# Fitting a minibinder to anaerobic sulfite reductase subunit B

The surface this minibinder covers on anaerobic sulfite reductase subunit B centers on a helix rich in valine, methionine and tyrosine. Charged loops flank it on one side, and the end of the target's chain lies on the other. The 94-residue binder lays a four-stranded sheet across all three regions.

Target sequence: MSEPAYRNPWHTQAAVVTAIRAETPGVATFELAWVDAKSKPRVPAKPGQFNMLYMPGVGETAISLSGDALHSDLLLHTIRKVGNVTGAMFRLSVGATLGVRGPFGSAWPIDECVGADLVLVCGGIGLAPMRSLVNQLIRRRSEFGEVHLLIGARTPRDLLYRNEYSRWKAGGINVQTTVDRAESTWTGNIGVVTLLLERLNRFKPAGASLMTCGPEVMMMYTIQMAISRGFERRRMWVSLERNMNCAVGTCGHCQFGPHFVCKDGPVLRFDLIEALLEVKDL

Starting binder: MSDEEKLEKEIRELYEEKLKESKENPEDFSYLKRKFKFGNVKGLLMIQPEDDRFFLLALFKTEKGLKPTAYYIEDEEELNKVIKKIIKVAKEFS

A model of the two together, with the target as the first chain:
């Protein structure tokens, strides 16, 4: 009777909603606190990892951590309302409880990038897993060369975390945004996020690292443009989203070729997955 | 059918297939892909839903490597414009 439930990856632990912050239409950040402090993982979640969030009677879903688990006991998850589980979460009030298990998955390879210039390319909700990384890069700013954060969204109203951009810039991150369309009052960039990558004219891609998170086809476009600019395949990472049930690599729902995204990813080095794309057969 | 008509058909069928899948399962964000040829040019089309529209990537295999082009498609009118743009690019490489 001495084995804590939080050590079993199949057991959820109770968390209470302490705040809900609307971000953009259909997107909110949920702040969660462990009901029992002993439920906190002994090893803090790393940027790029996710939790499985459980809604009793509805199901569970994988949601990236968007907070700083190294320096806070709060769990932050930025969630888009897209289905039954996330729909149920959007009906919660502060003080409600839900189940959490995790963290799971691979992390952004921040230590492997020490000394390098970094380019982070995000589309849509893909900025959420990057927010944790940005915070860590700011804390460790002197360890890296240039750090560029390139953000794409549909419209200016869809730009996530807009109130944080000036703090990120003050922390030494070169933040650029682009939107697909905007009203005449918008004076920023208009176009696909790869426009911003093209605008890094004096940037030297040799030895630089690139990390991207967003819709998979957009990430592929970003990767192909980066290859044409001279980024090395072994220094590019993507974050993949696949359906997940077990989160420990046993059920196969998250499988992508020889990889289980819930265990081997979601963060994967591009050269390891390139062969799974039919582009080489062209 | 001409190369133009074949490529238009491939793009339109891919879009319509993904549109049908997205209407039947709004939680399905997976992409579809389809190889194509235009004269001596080989390529790959990839389409994925993004919010209330689709993102289409067209990759062209050239002697200098892969040439990516990308488009948003919000409706049938935009689809028609995108088809013309892709065919124009294909002609430039053929």
């Amino acid at each position: 009777m001495s084995e804590p439930a939080y050590r079993n990856p199949w057991h959820t632990q109770a968390a209470v909603v302490t705040a809900i912050r609307a971000e953009t239409p259909g997107v909110a950040t949920f702040e969660l606190a462990w009901v029992d402090a002993k439920s906190k993982p002994r090893v803090p979640a790393k940027p790029g990892q996710f939790n499985m969030l459980y809604m009793p009677g509805v199901g569970e879903t994988a949601i990236s951590l968007s907070g700083d688990a190294l320096h806070s006991d709060l769990l932050l998850h930025t969630i888009r309302k897209v289905g039954n589980v996330t729909g149920a979460m959007f009906r919660l009030s502060v003080g409600a409880t839900l189940g959490v298990r995790g963290p799971f998955g691979s992390a952004w390879p921040i230590d492997e990038c020490v000394g390098a210039d970094l380019v982070l390319v995000c589309g849509g909700i893909g900025l959420a897993p990057m927010r944790s990384l940005v915070n860590q890069l700011i804390r460790r700013r002197s360890e890296f060369g240039e750090v560029h954060l390139l953000i794409g969204a549909r419209t200016p109203r869809d730009l996530l975390y807009r109130n944080e951009y000036s703090r990120w810039k003050a922390g030494g991150i070169n933040v650029q945004t682009t939107v697909d369309r905007a009203e005449s009052t918008w004076t920023g960039n208009i176009g696909v996020v790869t426009l911003l990558l093209e605008r890094l004219n004096r940037f030297k891609p040799a030895g630089a690292s690139l990390m991207t998170c967003g819709p998979e086809v957009m990430m592929m476009y970003t990767i192909q443009m980066a290859i044409s600019r001279g980024f090395e395949r072994r220094r590019m990472w993507v974050s993949l989203e696949r359906n997940m049930n077990c989160a420990v690599g046993t059920c196969g729902h998250c499988q992508f070729g020889p990889h289980f995204v819930c265990k081997d990813g979601p963060v994967l080095r591009f050269d390891l997955i390139e062969a799974l794309l039919e582009v080489k057969d062209l | 059918m001409s190369d133009e008509e074949k490529l238009e058909k491939e793009i339109r069928e891919l879009y319509e297939e993904k549109l049908k899948e997205s209407k039947e399962n709004p939680e399905d964000f997976s992409y579809l892909k389809r190889k194509f040829k235009f004269g001596n040019v080989k390529g790959l089309l990839m389409i994925q839903p993004e919010d209330d529209r689709f993102f289409l990537l067209a990759l062209f295999k050239t002697e200098k490597g892969l040439k990516p082009t990308a488009y948003y498609i919000e409706d049938e009118e935009e689809l028609n414009k995108v088809i013309k743009k892709i065919i124009k690019v294909a002609k430039e490489f053929s």

Every structure here is predicted, and every binding outcome is inferred from those predictions rather than measured.

At the start, binder F55 and L57 rest on V217 and Y221 of the target helix, while binder Q48 hydrogen bonds to the backbone where that helix begins. Binder D51, D52, R53 and E74 form salt bridges with target R80, R154, D180 and R181, respectively. A script picks the substitutions, and each variant is built on and compared with the running best, initially the starting binder.

## 1. Positions 27 and 46

Upon changing E to T at position 27 and M to L at position 46, the complex is predicted to form far less readily. Binder E27, in a loop, touches target G83 and hydrogen bonds to the backbone of target N84. Binder M46, on the second strand, lies against target V217. Both replacements have less reach, which may matter, but the variant has no reliable placement on the target and neither substitution can be singled out.

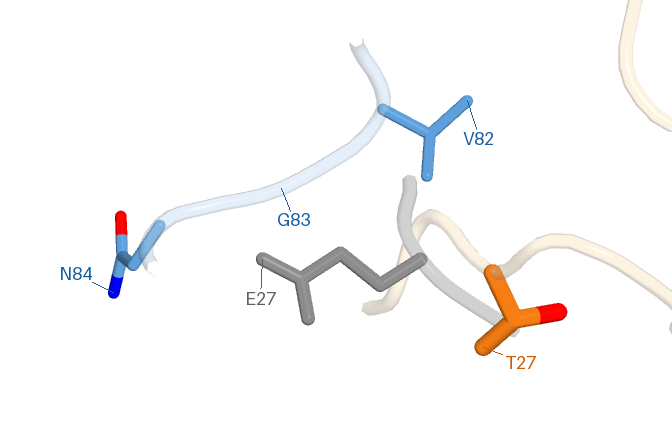
E to T at position 27, overlaid on the earlier pose, with the old side chain gray, the new one orange and target V82, G83 and N84 blue. These views use one predicted model apiece and draw its polar contacts as dashes; the text follows the consensus of the predictions, so the two can differ.

## 2. Positions 48 and 57

Bearing Q to S at position 48 and L to Q at position 57, the binder is predicted to bind far less strongly. Binder Q48 hydrogen bonds to the backbone of target E216 and V217, and binder L57 nestles among target V217, M220 and Y221. No dependable pose emerges for the variant. Serine may be too short for those bonds, or glutamine too polar for that greasy patch.

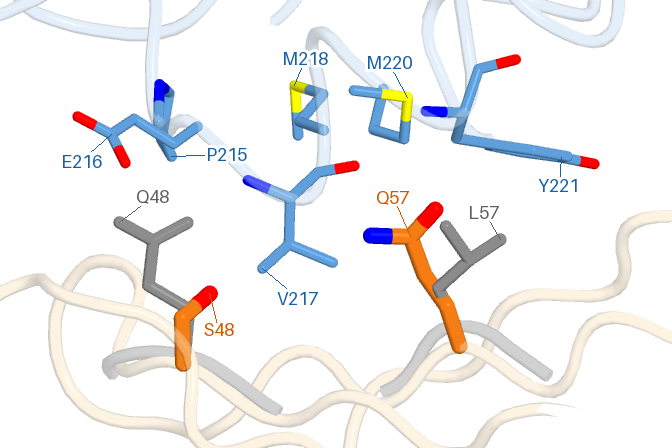
Q to S at position 48 and L to Q at position 57, overlaid on the earlier pose beside target E216, V217, M220 and Y221.

## 3. Position 50

When E to R at position 50 is modeled, the complex is greatly destabilized. Binder E50 leans on target P215, a modest contact that does not explain why the pose becomes uncertain. One possibility is that reversing the charge is costly on a face that meets several target arginines.

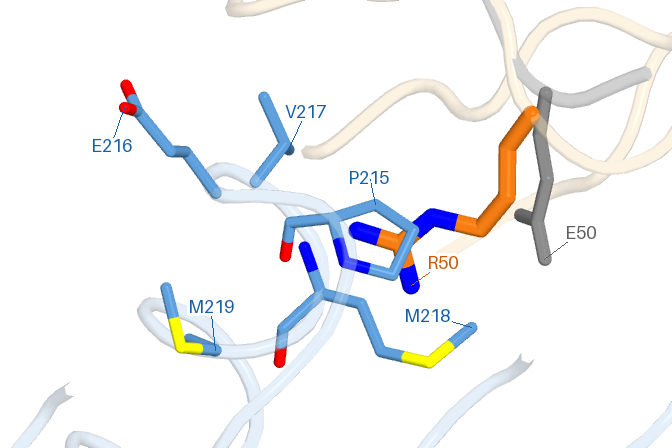
E to R at position 50, overlaid on the earlier pose near target P215, E216 and V217.

## 4. Positions 48 and 68

Upon changing Q to E at position 48 and P to V at position 68, the complex is predicted to form far less readily. Binder Q48 holds the start of the target helix, while P68, on the binder's fourth strand, fits against target Y221, Q224 and M225. Glutamate adds a charge and valine removes proline's ring. Without a trustworthy pose, this variant alone cannot separate their effects.

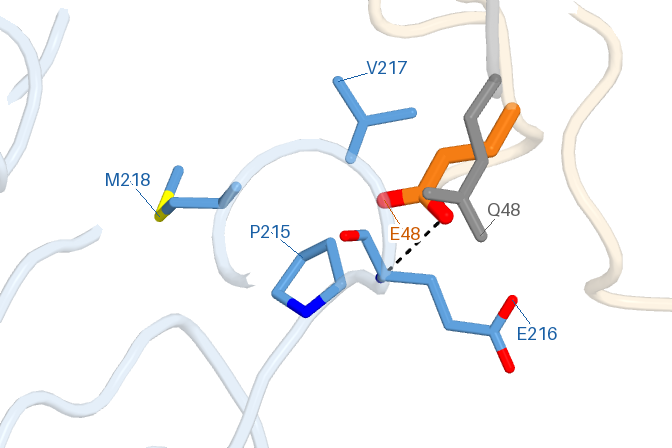
Q to E at position 48, with target P215, E216, V217 and M218.

## 5. Positions 29 and 46

Bearing F to Y at position 29 and M to I at position 46, the binder is expected to bind much less strongly. In the running best, binder F29 touches target V82 and binder M46 touches target V217. The variant cannot be placed with confidence. Either the added hydroxyl or isoleucine's stiffer, branched shape could disturb a nonpolar contact.

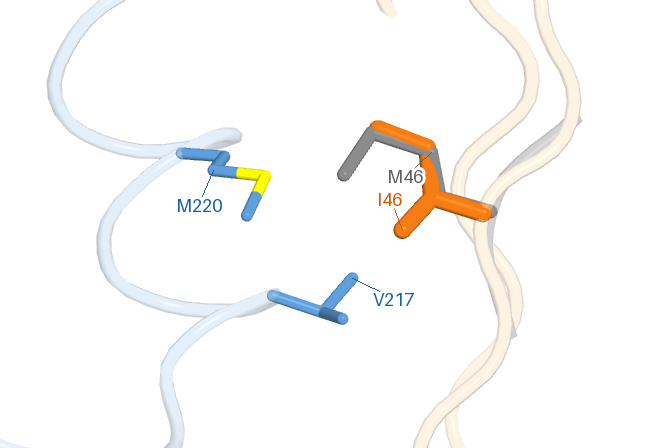
M to I at position 46, with target V217 and M220.

## 6. Positions 35 and 46

When K to N at position 35 and M to W at position 46 are modeled, the complex is greatly destabilized. Binder K35 lies against L282, the target's last residue. Asparagine may fall short of it, and tryptophan may crowd target V217, though there is no clear pose to check. Every variant so far that replaces M46 fares badly, but each also carries another substitution.

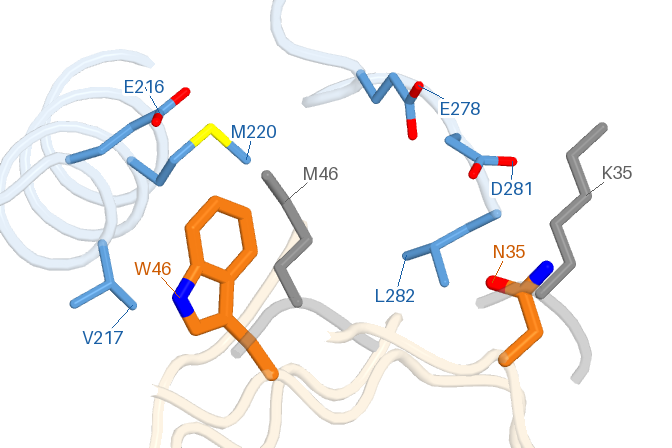
M to W at position 46 and K to N at position 35, with target V217, M220, E278 and L282.

## 7. Position 53

Upon changing R to D at position 53, the complex is predicted to form far less readily. Binder R53, on the third strand, pairs with target D180 but sits close to the like charges of target R154 and R181. Aspartate removes that repulsion and pairs with R154 instead.

The binder then shifts. Its D52 loses the salt bridge to target R154, and its Q48 and F55 lose packing against target E216 and V192, respectively. New contacts from binder K33 and L59 apparently do not compensate.

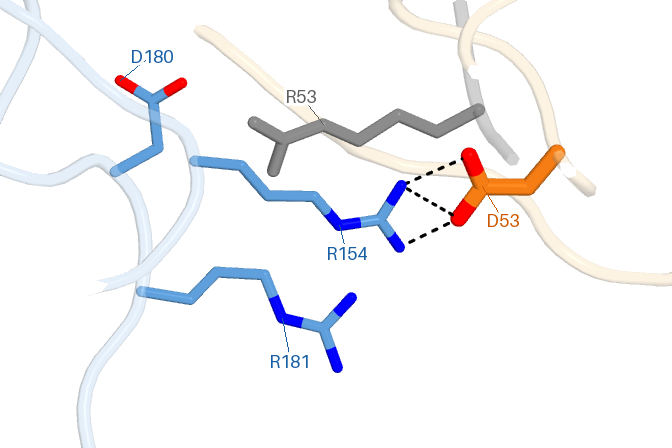
R to D at position 53, with target R154, D180 and R181.

## 8. Position 53

Bearing R to E at position 53, the binder is predicted to bind less strongly. The longer acid forms a salt bridge with target R181, but the pairing with target D180 is gone and the pose moves again. Binder L66 and Y72 gain contacts, while binder D52 loses its bridge to target R154 and binder Q48 stops packing against target P215 and E216. Both acids seem to buy a local attraction at the expense of the wider fit.

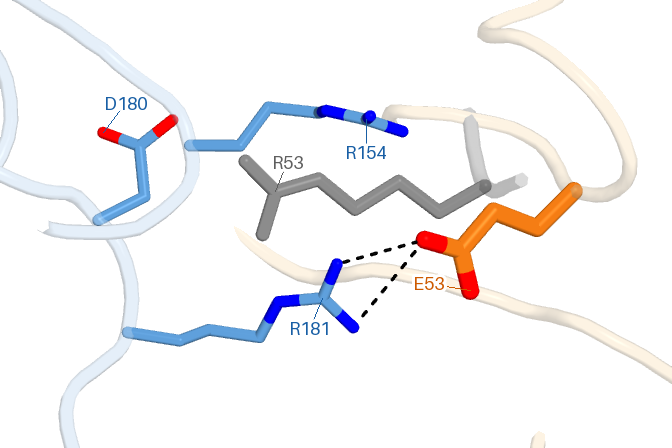
R to E at position 53, with target R154, D180 and R181.

## 9. Positions 72 and 81

When Y to F at position 72 and K to E at position 81 are modeled, the complex is stabilized. On the fourth strand, binder F72 still covers target D180 and V192 but lacks tyrosine's hydrogen bond to D180. Binder position 81, in the second helix, makes no lasting target contact before or after, and binder F55 loses touch with target V192. These contacts do not explain the gain. Both substitutions enter the running best.

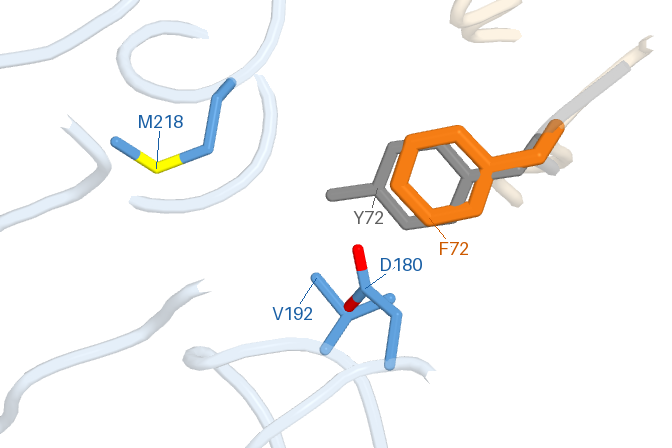
Y to F at position 72, with target D180, V192 and M218.

## 10. Position 70

Upon changing A to G at position 70, the complex is predicted to form more readily. Binder A70, on the fourth strand, presses its methyl group against target Y221, whereas glycine only grazes the ring. Elsewhere, binder L44, E50 and L66 pick up contacts with target V279, P215 and L282, respectively. Removing the methyl may let the sheet settle more comfortably over the helix. G70 is carried forward.

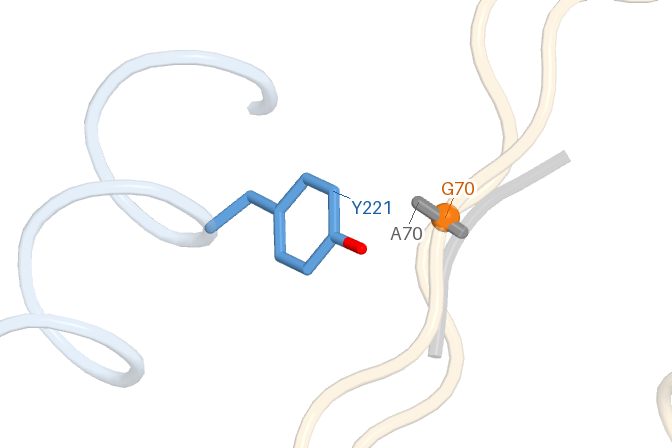
A to G at position 70, with target Y221.

## 11. Positions 18 and 72

Bearing K to R at position 18 and F to Y at position 72, the binder is predicted to bind more strongly. Binder position 18, in the first helix, has no persistent target contact with either side chain. The restored Y72 lies against target D180, V192 and M218 just as F72 does in the running best, without recovering its earlier hydrogen bond. The contacts leave the improvement unexplained, and both substitutions are kept.

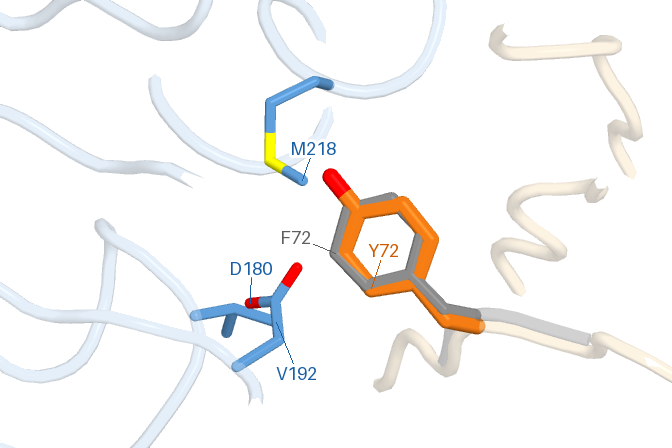
F to Y at position 72, with target D180, V192 and M218.

## 12. Positions 48 and 66

When Q to L at position 48 and L to M at position 66 are modeled, the complex is greatly destabilized. Leucine's side chain cannot reproduce the hydrogen bonds from binder Q48 to the backbone of target E216 and V217, a plausible reason why no convincing pose appears. However, binder L66 sits among target Q224, V279 and L282, so its replacement may also contribute.

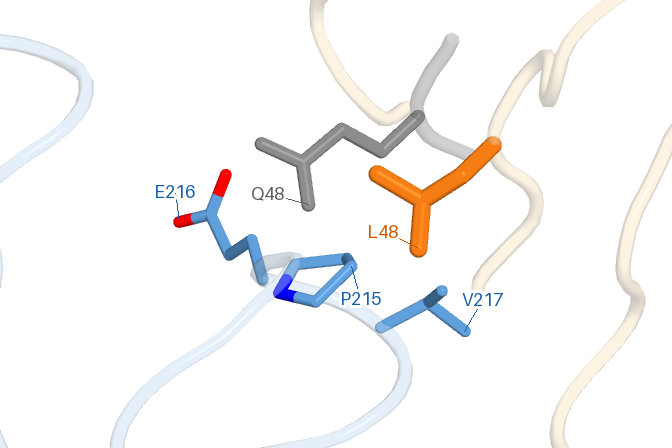
Q to L at position 48, with target P215, E216 and V217.

## 13. Position 72

Upon changing Y to R at position 72, the complex is predicted to form less readily. Arginine gains a salt bridge with target D180 but gives up the ring's packing against target V192 and M218. Binder R53 also ends up near the like charge of target R181. Nonpolar coverage appears to be worth more here than another charge pair.

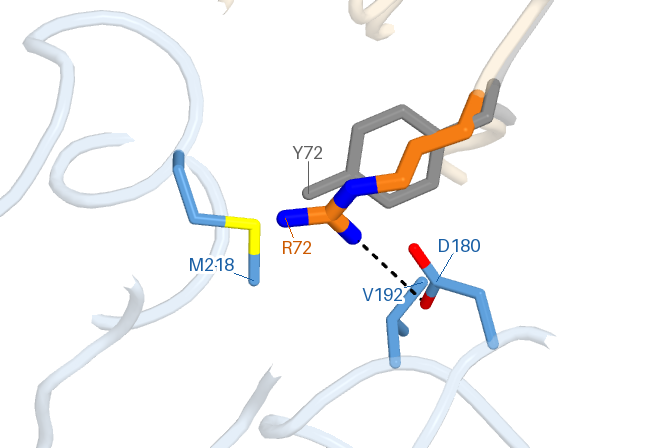
Y to R at position 72, with target D180, V192 and M218.

## 14. Positions 70 and 72

Bearing G to L at position 70 and Y to V at position 72, the binder is expected to bind less strongly. Binder L70 now reaches target V192 and Y221, but the small V72 hardly meets the target. Binder M46, D52 and F55 lose their contacts with target V217, R154 and M218, respectively, although binder E50 and F55 find new partners. Moving bulk along the strand seems to unsettle the fit, with neither substitution isolated as the cause.

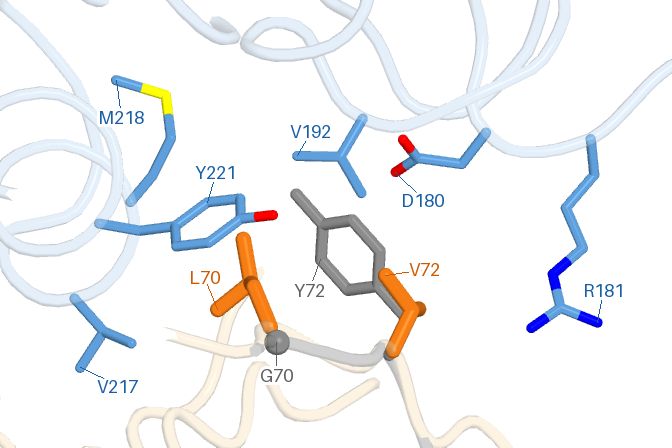
Y to V at position 72 and G to L at position 70, with target D180, V192, M218 and Y221.

## 15. Positions 44 and 74

When L to I at position 44 and E to L at position 74 are modeled, the complex is destabilized. Binder I44 keeps leucine's contact with target L282 and adds target V279. In a binder loop, L74 merely rests against target R181, where glutamate forms salt bridges with both R154 and R181. Losing those bridges is the likelier cause, though the substitutions are not tested separately.

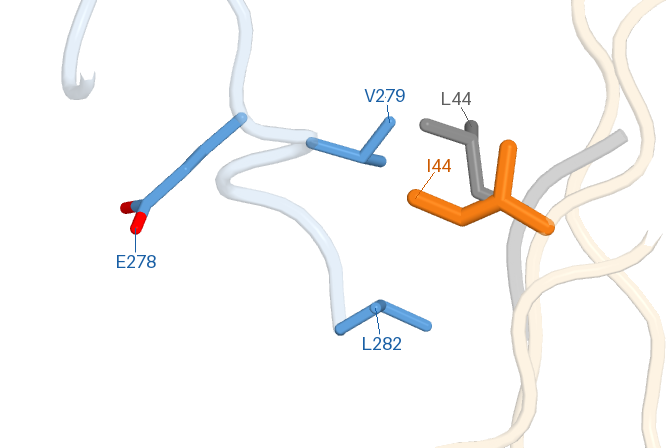
L to I at position 44, with target E278, V279 and L282.

## 16. Position 48

Upon changing Q to E at position 48, the complex is predicted to form about as readily. Glutamate keeps the hydrogen bonds to the backbone of target E216 and V217 and extends them to M218, while binder Y72 loses contact with that methionine. Both glutamine and glutamate can accept hydrogen bonds from the exposed NH groups at a helix's start, which may explain the tolerance.

This casts suspicion on P to V at position 68 in variant 4, although the background differs. The running best keeps Q48.

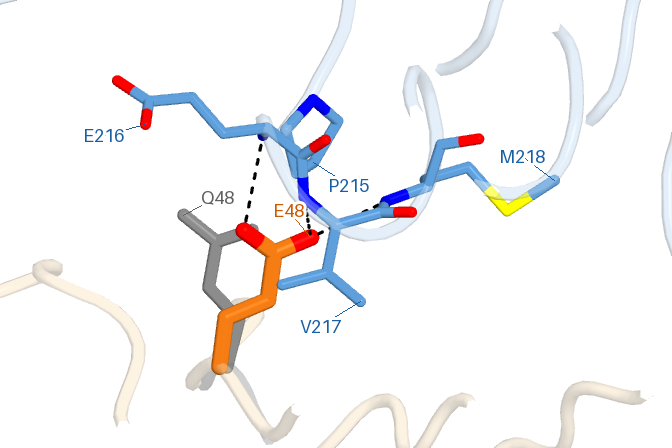
Q to E at position 48, with target P215, E216, V217 and M218.

## 17. Position 53

Bearing R to Q at position 53, the binder is predicted to bind less strongly. Glutamine still lies against target R154, now without repulsion, and hydrogen bonds to target D180 and R181. Like both acids tried here, however, it forfeits the salt bridge to D180. That pairing seems to outweigh the cost of arginine's positive neighbors.

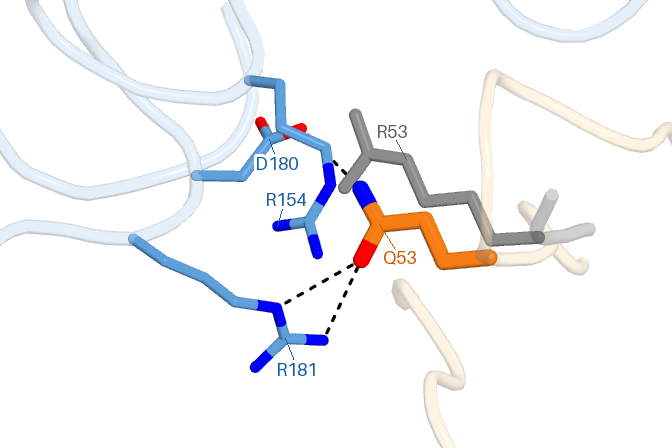
R to Q at position 53, with target R154, D180 and R181.

## The resulting design

The overall best is variant 11, with a confidently modeled interface and far better predicted binding than the start. It carries K to R at position 18, A to G at position 70 and K to E at position 81, while position 72 is back to tyrosine. Only the glycine's benefit is shown in isolation.

Final binder: MSDEEKLEKEIRELYEERLKESKENPEDFSYLKRKFKFGNVKGLLMIQPEDDRFFLLALFKTEKGLKPTGYYIEDEEELNEVIKKIIKVAKEFS

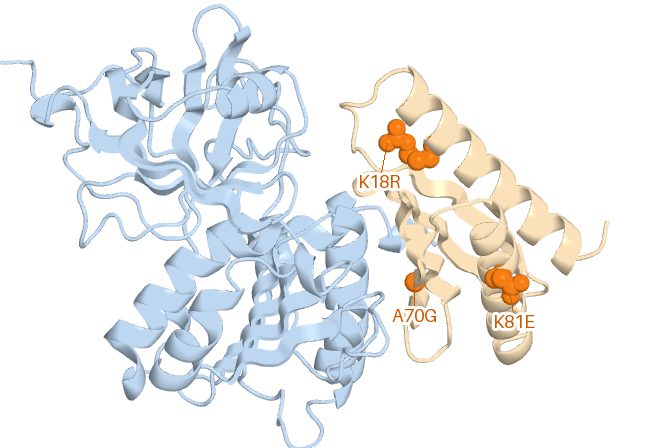
The whole final complex, with the target pale blue, the binder pale orange and the side chains that differ from the start as orange spheres.

## What this target wants from a binder

The predictions favor a largely nonpolar sheet over the target helix from V217 to M225, built from binder M46, F55, L57 and P68, with glycine at position 70 opposite target Y221. Binder L44, L59 and L66 extend that surface to target V279 and L282. Position 48 appears to need a hydrogen bond acceptor with the reach of glutamine or glutamate, and position 72 does best with an aromatic ring over target V192 and M218.

Around the charged loops, the predictions favor arginine at binder position 53 for target D180, and acids at binder positions 50, 51, 52 and 74 on the side facing the target's arginines. They disfavor arginine at 50 or 72, and an acid or glutamine at 53. Replacing binder M46, L57, P68 or E74, or adding bulk at 70, also looks risky, though that evidence comes from paired substitutions. On this surface, a new salt bridge is best judged by the contacts it displaces.